# Editing an antibody Fv against a PTS subunit IIA

The target was the PTS lactose/cellobiose transporter subunit IIA from Holdemania: MTAEQLEEICFQIITYAGEARSCFIEALRHAKDADKTKARALLAEGNQHLIEAEKVHMQLIQREANDEPVEIKMILMHAEDLMMSADTIHILIEELIPLL

The starting Fv, numbered sequentially along each chain, was: VH: QVQLVESGGGVVRPGRSLRLSCAASGFTFSSYPMNWVRQAPGKGLEWVAYISEEGVIKYYRDSVKGRFTISRDDSKNTLYLQMNSLRTEDTAVYYCARERRDYEDEDNLLWYMDVWGLGTTVTVSS VL: DIVMTQSPLSLSVTPGEPASISCRSSQSVLLRYGINFLDWYLQKPGHSPQLLIYLASNRASGVPDRFSGSGSGTEYTLKISRVEAEDVGVYYCMQNLLHSYTFGQGTKLEIK

Predicted complex (target, then binder):
Amino acid sequence: MTAEQLEEICFQIITYAGEARSCFIEALRHAKDADKTKARALLAEGNQHLIEAEKVHMQLIQREANDEPVEIKMILMHAEDLMMSADTIHILIEELIPLL
Amino acid sequence: QVQLVESGGGVVRPGRSLRLSCAASGFTFSSYPMNWVRQAPGKGLEWVAYISEEGVIKYYRDSVKGRFTISRDDSKNTLYLQMNSLRTEDTAVYYCARERRDYEDEDNLLWYMDVWGLGTTVTVSS
Amino acid sequence: DIVMTQSPLSLSVTPGEPASISCRSSQSVLLRYGINFLDWYLQKPGHSPQLLIYLASNRASGVPDRFSGSGSGTEYTLKISRVEAEDVGVYYCMQNLLHSYTFGQGTKLEIK
């Protein structure tokens, strides 16, 4: 895997995870305004984006499983952090919406 | 009626180029990712390329990467495959396929290729 | 790339009898929340492929209920409870977990 290929994969993860996080936050906004139908649609859209990020991330995991090491760079750590952030926010928003 | 129709196939010598087209009708083309899938004579199905609904994200099978370019023109409801530096192993029927991705609720994920074209034949021979 | 291996590669079935096709992946195609990224397609003679089963076990619209899919991880099965003449063709499993989608070799089903 070239450095440019790794950067492209990491950028895709960042993009999908960022979109997921935006959807989850927007879902909370609509739930606060009592629009639960829109909130649920945004949760579903966000989860689709998060699944996309996880599918792209799986390419890196499977390379390591096949003894093809992935060079650790700041952009990779960024992608991992953003994906974890989106997942954590998803869990929190799902717990918060029923309390509203 | 949802329909995909491929065109642009033909017989060419190795090293030449072809451009395939896939005309879409009966649905909102810009809302769907698209794929090219090929089938060599007497062989199985082989995925070739993917393009996202907004046209920004593209994937290719390794054997065509650098030679083939997938693109879309949403104003014409048309998917394209530019095939450069053709090889004899590229000989196949080429299908375009619409990909559906949706999350209807927490328990209903949709992720599949639901509409396929009729195919167009590409023959690369010396 | 994830290699998809089908067995058997050819089936000859008496009408009204059951049929079973297996598909094994070289790596798990299971993702979070139990989602198996494994589809089944049928290509009837002279036709384009058509979707039968998506995400391992869900029948596509218009697919008869005699078709069913099951499995998880690396092992998947397509079953036809009672084979009919219209079921002839080549059956393919496909993984779409990775964007380098891969198909099995195909299983040709014939009526005998």

All structures and outcomes here were computed, and none was measured.

## Tyrosine in place of H:Trp111

H:Trp111, in CDR-H3, rested against the target's Ile51, Glu52 and Lys55 (H: and L: mark the heavy and light chains; target residues have no prefix). With tyrosine there, computed binding went down, and the starting design remained the incumbent, the best so far. No reliable bound arrangement emerged to explain the loss.

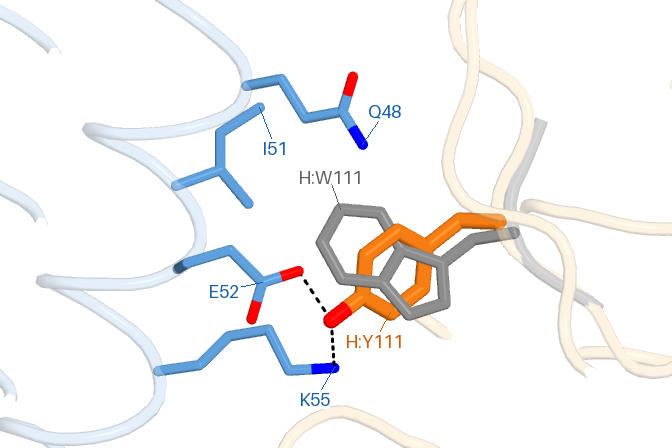
Tyrosine (orange) in place of H:Trp111 (gray), with target residues Gln48, Ile51, Glu52 and Lys55 (blue). Dashes in these pictures mark polar contacts in a single prediction; only those that persist from model to model count as bonds in the text.

## Tryptophan in place of L:Leu31

In CDR-L1, L:Leu31 lay against Glu54. The tryptophan variant came out behind in the prediction and could not be placed with confidence. The double ring may have been too bulky.

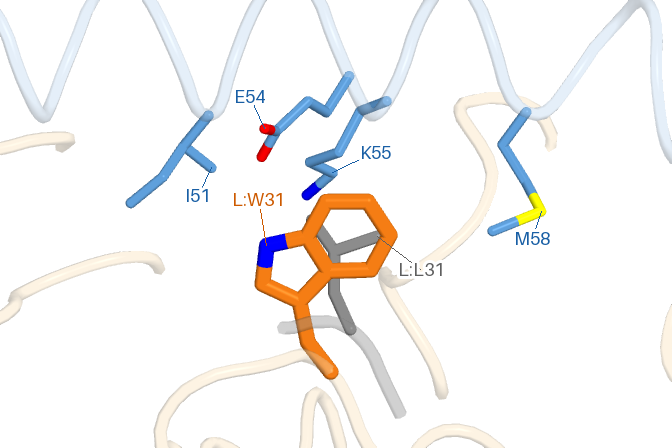
Tryptophan in place of L:Leu31, with Ile51, Glu54, Lys55 and Met58.

## Tyrosine in place of H:Asp107

H:Asp107, in CDR-H3, had no lasting contact with the target. Predicted affinity was higher with tyrosine, and this variant became the incumbent.

The tyrosine hydrogen-bonded to Glu94. Elsewhere, H:Tyr59 met Gln59, H:Trp111 met Gln48, and H:Glu106 gained a backbone hydrogen bond with Asn47. A long, neutral hydrogen-bond donor probably suited acidic Glu94 better than another carboxylate did.

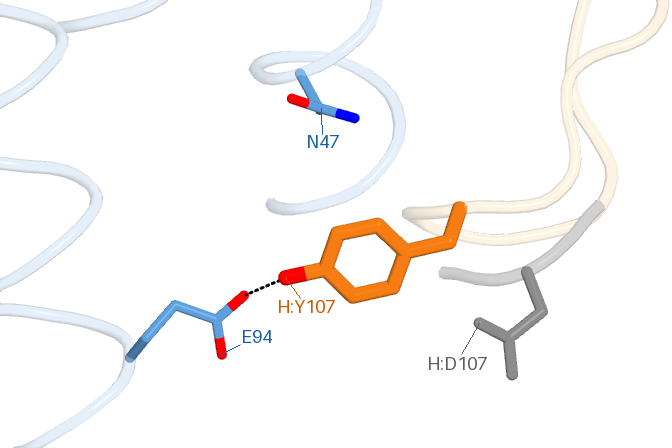
Tyrosine in place of H:Asp107, with Asn47 and Glu94.

## Tyrosine in place of H:Trp111, alongside H:Tyr107

H:Trp111 now touched Gln48 as well as Ile51, Glu52 and Lys55. With tyrosine, computed binding went up sharply, and the edit was carried forward.

The smaller ring still covered Ile51, Glu52 and Lys55 while adding hydrogen bonds to Gln48 and Glu52. L:Leu97 gained a backbone hydrogen bond with Lys55, L:His99 replaced H:Tyr59 against Gln59, and L:Tyr33 lost its hydrogen bond to Asn47. Only H:Tyr107 distinguished this variant from the first, so the benefit depended on that residue, perhaps because it positioned the loop.

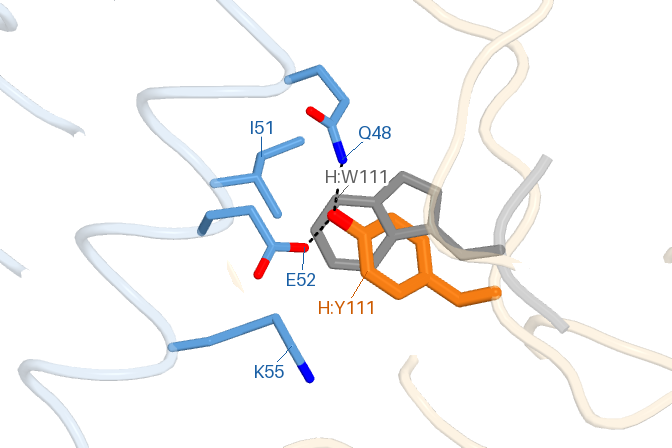
Tyrosine in place of H:Trp111, with Gln48, Ile51, Glu52 and Lys55.

## Serine in place of H:Asp102

H:Asp102, in CDR-H3, only grazed Gln48. Serine left predicted affinity far lower and was dropped. It found no stable partner, while H:Tyr103 lost Glu45 and H:Glu106 lost Ala44 and Asn47. The aspartate may have supported the loop shape that presented those neighbours.

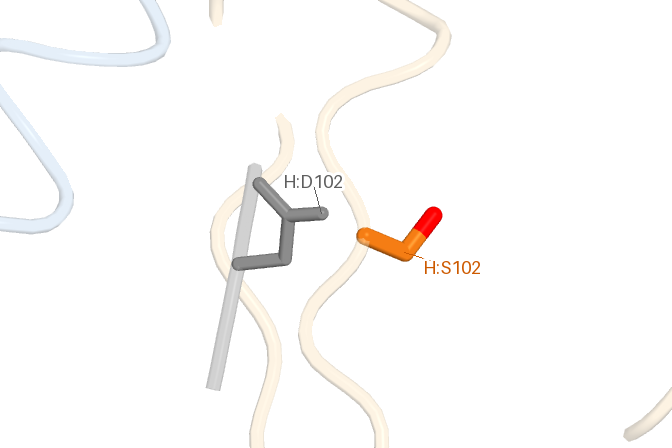
Serine in place of H:Asp102, with the old binder overlaid on the new pose and no target residue near enough to draw.

## Lysine in place of L:Leu31

This edit put a positive charge where leucine leaned on Glu54. The variant fell far behind the incumbent in the prediction, with no dependable pose. A nearby acid was apparently not enough to make lysine a substitute for hydrophobic packing.

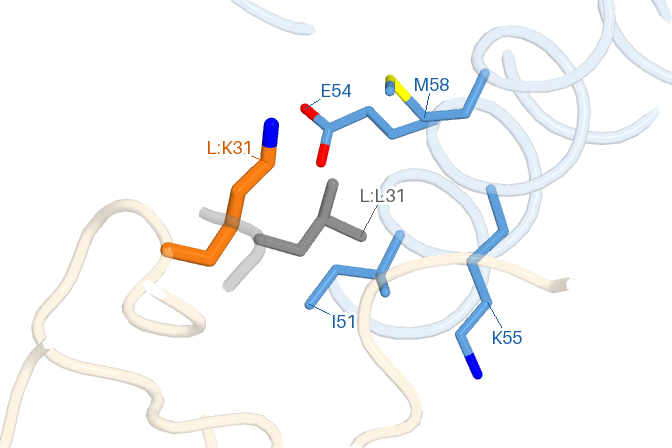
Lysine in place of L:Leu31, with Ile51, Glu54, Lys55 and Met58.

## Threonine in place of L:Arg32

L:Arg32, in CDR-L1, formed salt bridges with Glu54 and Asp87. Computed binding went down steeply with threonine, and the incumbent stood. The pose was uncertain, but a short, neutral side chain would be expected to complement these acids poorly.

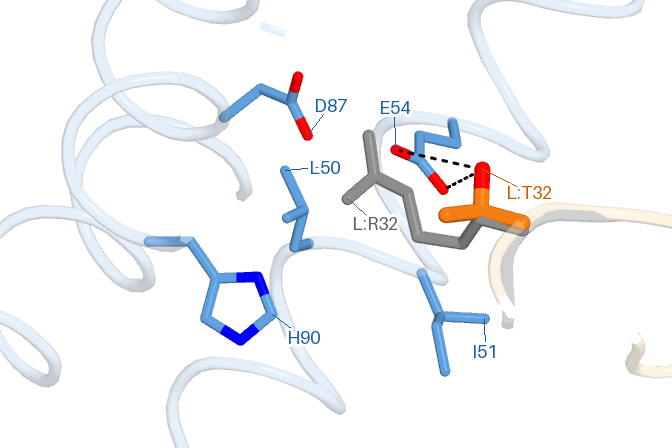
Threonine in place of L:Arg32, with Leu50, Ile51, Glu54, Asp87 and His90.

## Glycine in place of L:Leu31

Glycine removed the side chain that lay against Glu54. Predicted affinity was much lower, so leucine stayed. No trustworthy complex emerged; lost packing and a more flexible backbone were both plausible causes.

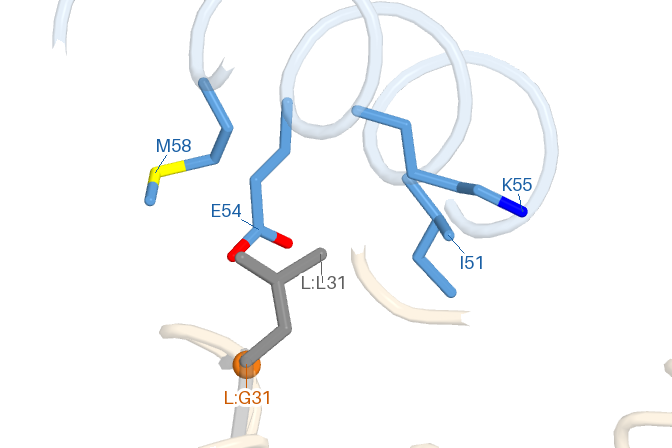
Glycine in place of L:Leu31, with Ile51, Glu54, Lys55 and Met58.

## Glutamate in place of H:Tyr111

H:Tyr111 hydrogen-bonded to Gln48 and Glu52 and lay across Ile51, Glu52 and Lys55. Glutamate came out far behind in the prediction and was discarded. It formed a salt bridge with Lys55, but the tyrosine's interactions vanished and L:Leu97 left Met58. The charge pair probably could not repay the loss of the ring.

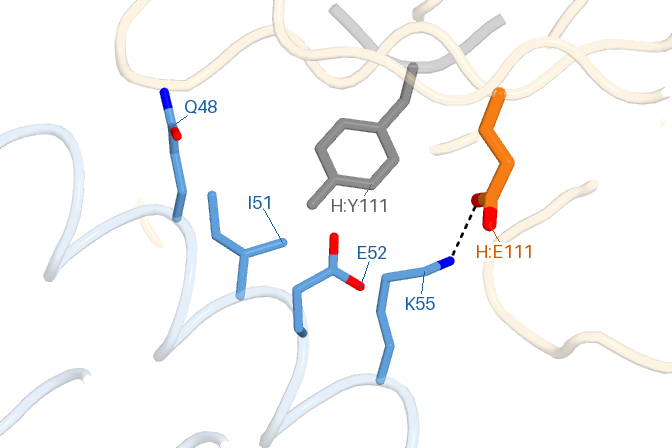
Glutamate in place of H:Tyr111, with Gln48, Ile51, Glu52 and Lys55.

## Glutamine in place of H:Tyr111

A neutral amide replaced the ring that engaged Gln48, Ile51, Glu52 and Lys55. Computed binding dropped heavily, and tyrosine was retained. The variant had no convincing pose, suggesting that hydrogen-bonding ability alone was insufficient here.

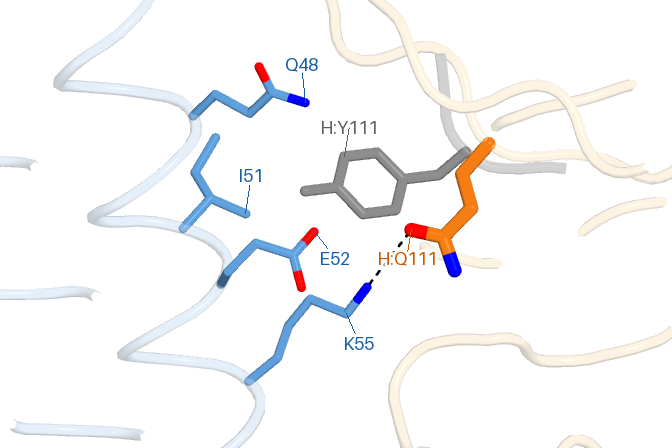
Glutamine in place of H:Tyr111, with Gln48, Ile51, Glu52 and Lys55.

## Arginine in place of L:Tyr33

L:Tyr33, in CDR-L1, hydrogen-bonded to His90. The arginine variant came out ahead in the prediction and became the incumbent. Arginine preserved a hydrogen bond to His90 and added a salt bridge with Asp87, already a partner of L:Arg32. The extra positive charge likely suited this acidic patch.

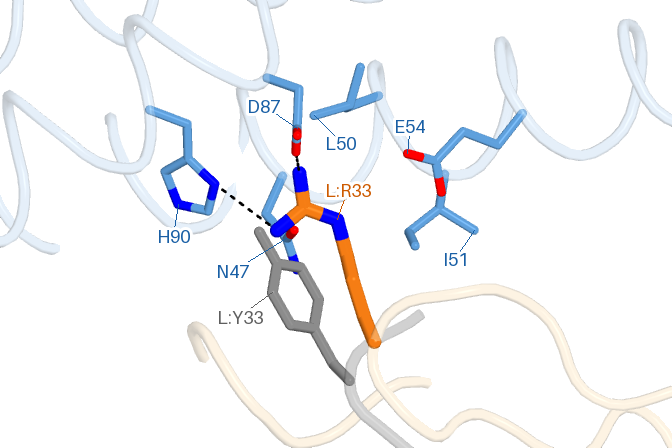
Arginine in place of L:Tyr33, with target residues including Glu54, Asp87 and His90.

## Serine in place of H:Asp102, alongside L:Arg33

In the new incumbent, H:Asp102 still just brushed Gln48. Serine again made predicted affinity far lower and was not kept.

It too brushed Gln48, but other contacts shifted. H:Tyr103 traded Glu45 for Asn47, H:Glu106 left the vicinity of Glu94 and met Arg40, and H:Tyr59 lost a hydrogen bond to Gln59. These movements again suggested that the aspartate organised the loop.

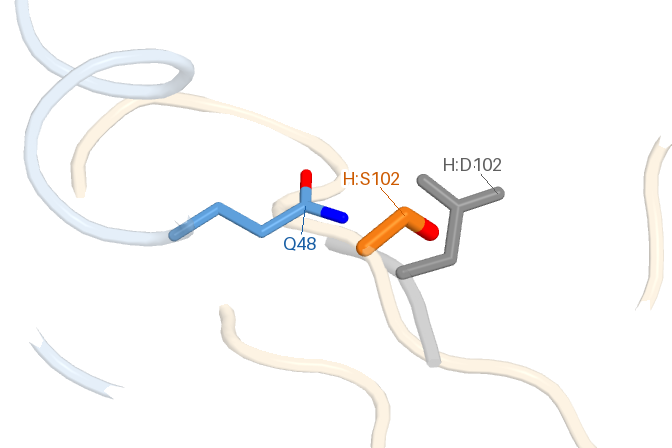
Serine in place of H:Asp102, with Gln48.

## Asparagine in place of L:Leu31

By now L:Leu31 nestled against both Glu54 and Met58. With asparagine, computed binding went far down, and the incumbent held.

Asparagine only skimmed Ile51 and Glu54. Although H:Ile57 gained contact with Tyr16, L:Ile35 lost Ile51, and H:Tyr111 lost its hydrogen bond to Gln48. Taken with tryptophan, lysine and glycine, this pointed to a need for both moderate size and hydrophobicity.

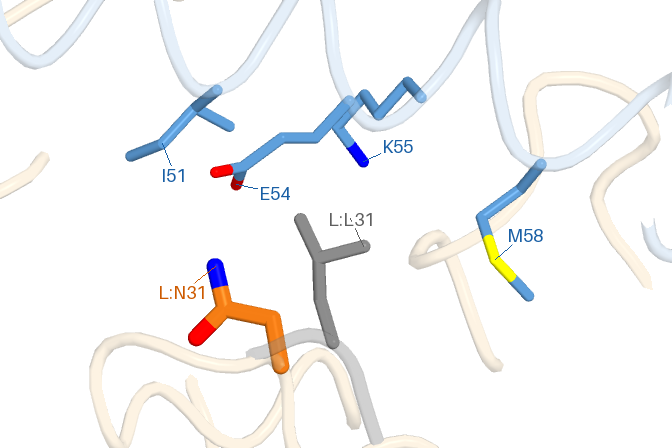
Asparagine in place of L:Leu31, with Ile51, Glu54, Lys55 and Met58.

## Asparagine in place of H:Tyr111

The tyrosine still engaged Gln48, Ile51, Glu52 and Lys55. Asparagine trailed the incumbent by a wide margin in the prediction, and its placement was unresolved. Like glutamate and glutamine, it presumably lacked the broad packing surface of an aromatic ring.

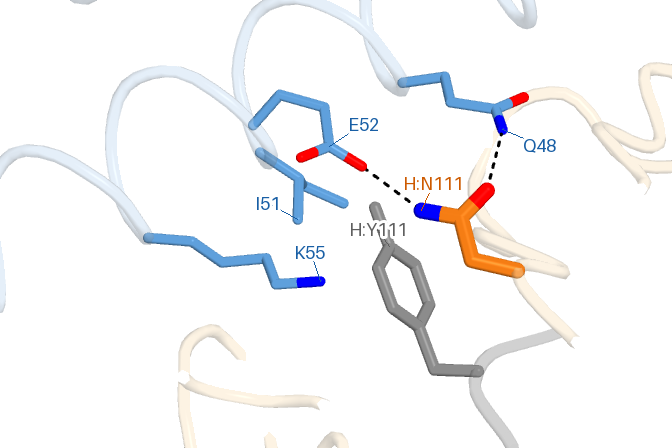
Asparagine in place of H:Tyr111, with Gln48, Ile51, Glu52 and Lys55.

## Phenylalanine in place of L:His99

L:His99, in CDR-L3, sat against Gln59. Predicted affinity was about the same with phenylalanine, so histidine stayed. The new residue made a backbone hydrogen bond with Gln59, which L:Leu98 now also touched. However, H:Tyr59 lost its hydrogen bonds to Gln12 and Gln59, and L:Leu31 left Met58. The gains and losses may have cancelled.

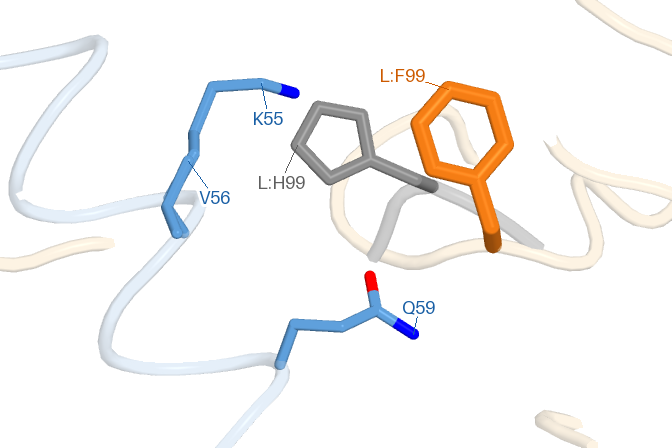
Phenylalanine in place of L:His99, with Lys55, Val56 and Gln59.

## Tyrosine in place of L:Phe37

L:Phe37, in CDR-L1, pressed against Lys55, and tyrosine added just a hydroxyl. Computed binding went down sharply, and the edit was dropped. No reliable pose showed why, though the hydroxyl may have lacked room or a partner.

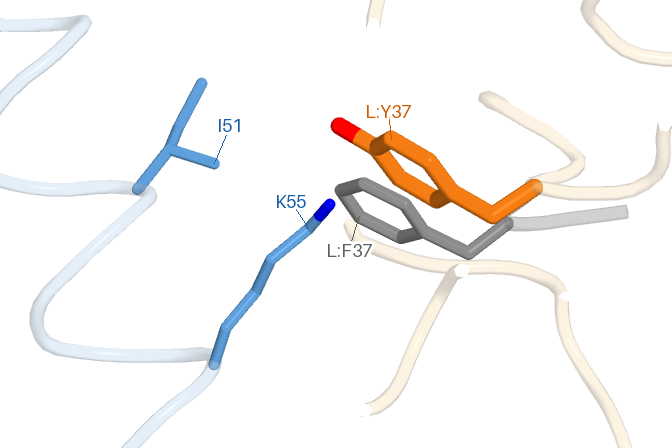
Tyrosine in place of L:Phe37, with Ile51 and Lys55.

## Lysine in place of L:Arg32

L:Arg32 still formed salt bridges with Glu54 and Asp87. Lysine came out roughly level in the prediction, leaving the incumbent unchanged. It made only glancing contact with those acids, while L:Arg33 settled against Leu50. Given the threonine result, a long, positive side chain may have mattered more than the exact salt bridges.

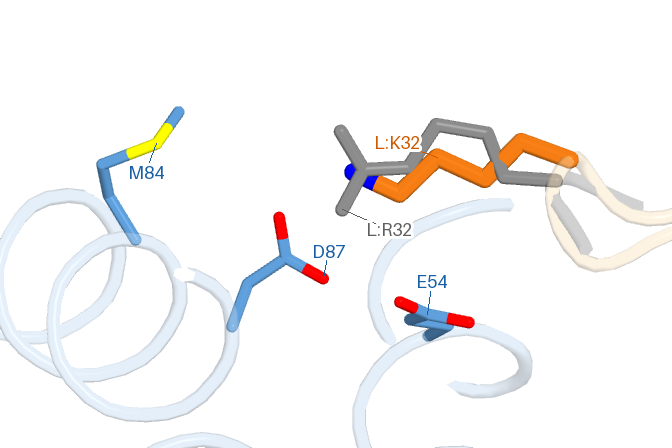
Lysine in place of L:Arg32, with Glu54, Met84 and Asp87.

## Glutamine in place of L:Leu97

L:Leu97, in CDR-L3, touched Met58 and made a backbone hydrogen bond with Lys55. Glutamine gave much lower predicted affinity and was discarded. The backbone bond survived and L:Phe37 reached Ile51, but the contact with Met58 disappeared. That nonpolar methionine probably favored leucine over an amide.

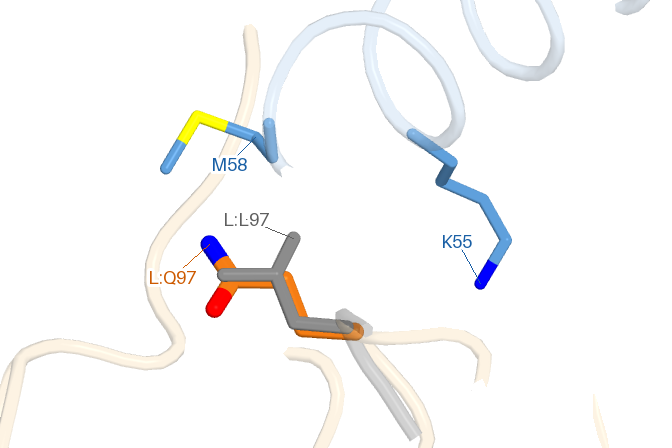
Glutamine in place of L:Leu97, with Lys55 and Met58.

## The final design

The best design carried tyrosine in place of H:Asp107, tyrosine in place of H:Trp111 and arginine in place of L:Tyr33. It came out far ahead of the start in the prediction, with a confidently modelled interface.

Its sequence was: VH: QVQLVESGGGVVRPGRSLRLSCAASGFTFSSYPMNWVRQAPGKGLEWVAYISEEGVIKYYRDSVKGRFTISRDDSKNTLYLQMNSLRTEDTAVYYCARERRDYEDEYNLLYYMDVWGLGTTVTVSS VL: DIVMTQSPLSLSVTPGEPASISCRSSQSVLLRRGINFLDWYLQKPGHSPQLLIYLASNRASGVPDRFSGSGSGTEYTLKISRVEAEDVGVYYCMQNLLHSYTFGQGTKLEIK

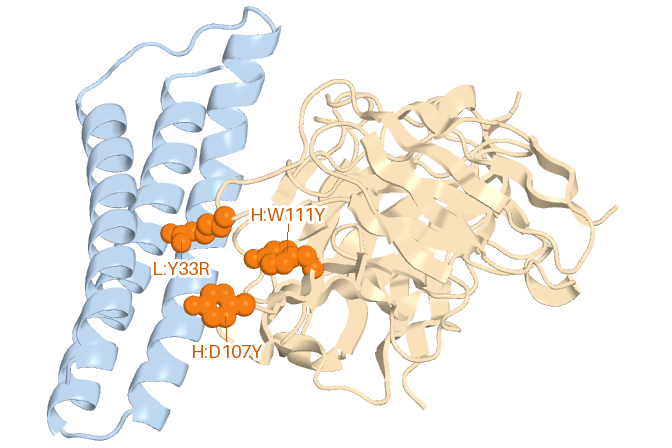
The whole final complex, with the target pale blue, the binder pale orange and the side chains changed from the start as orange spheres.

## What this target wants from a binder

The predictions favored an aromatic ring at H:111, lying across Ile51, Glu52 and Lys55. Tyrosine surpassed tryptophan only with H:Tyr107 present, although that residue's hydrogen bond to Glu94 was not among the final contacts. They also favored hydrophobic side chains nearby: L:Leu31 and L:Leu97 against Met58, and L:Phe37 against Lys55. The acidic patch of Glu54 and Asp87 was best matched by arginine or lysine at L:32 and arginine at L:33, while L:99 tolerated histidine or phenylalanine. Other contacts, including those of H:Tyr59, H:Arg101 and H:Tyr103, were never tested by editing those residues.

The predictions disfavored polar, nonaromatic residues at H:111, bulky, charged or polar residues or glycine at L:31, threonine at L:32, a hydroxyl on L:Phe37 and glutamine at L:97. They also favored keeping H:Asp102 over serine, even though it scarcely reached the target.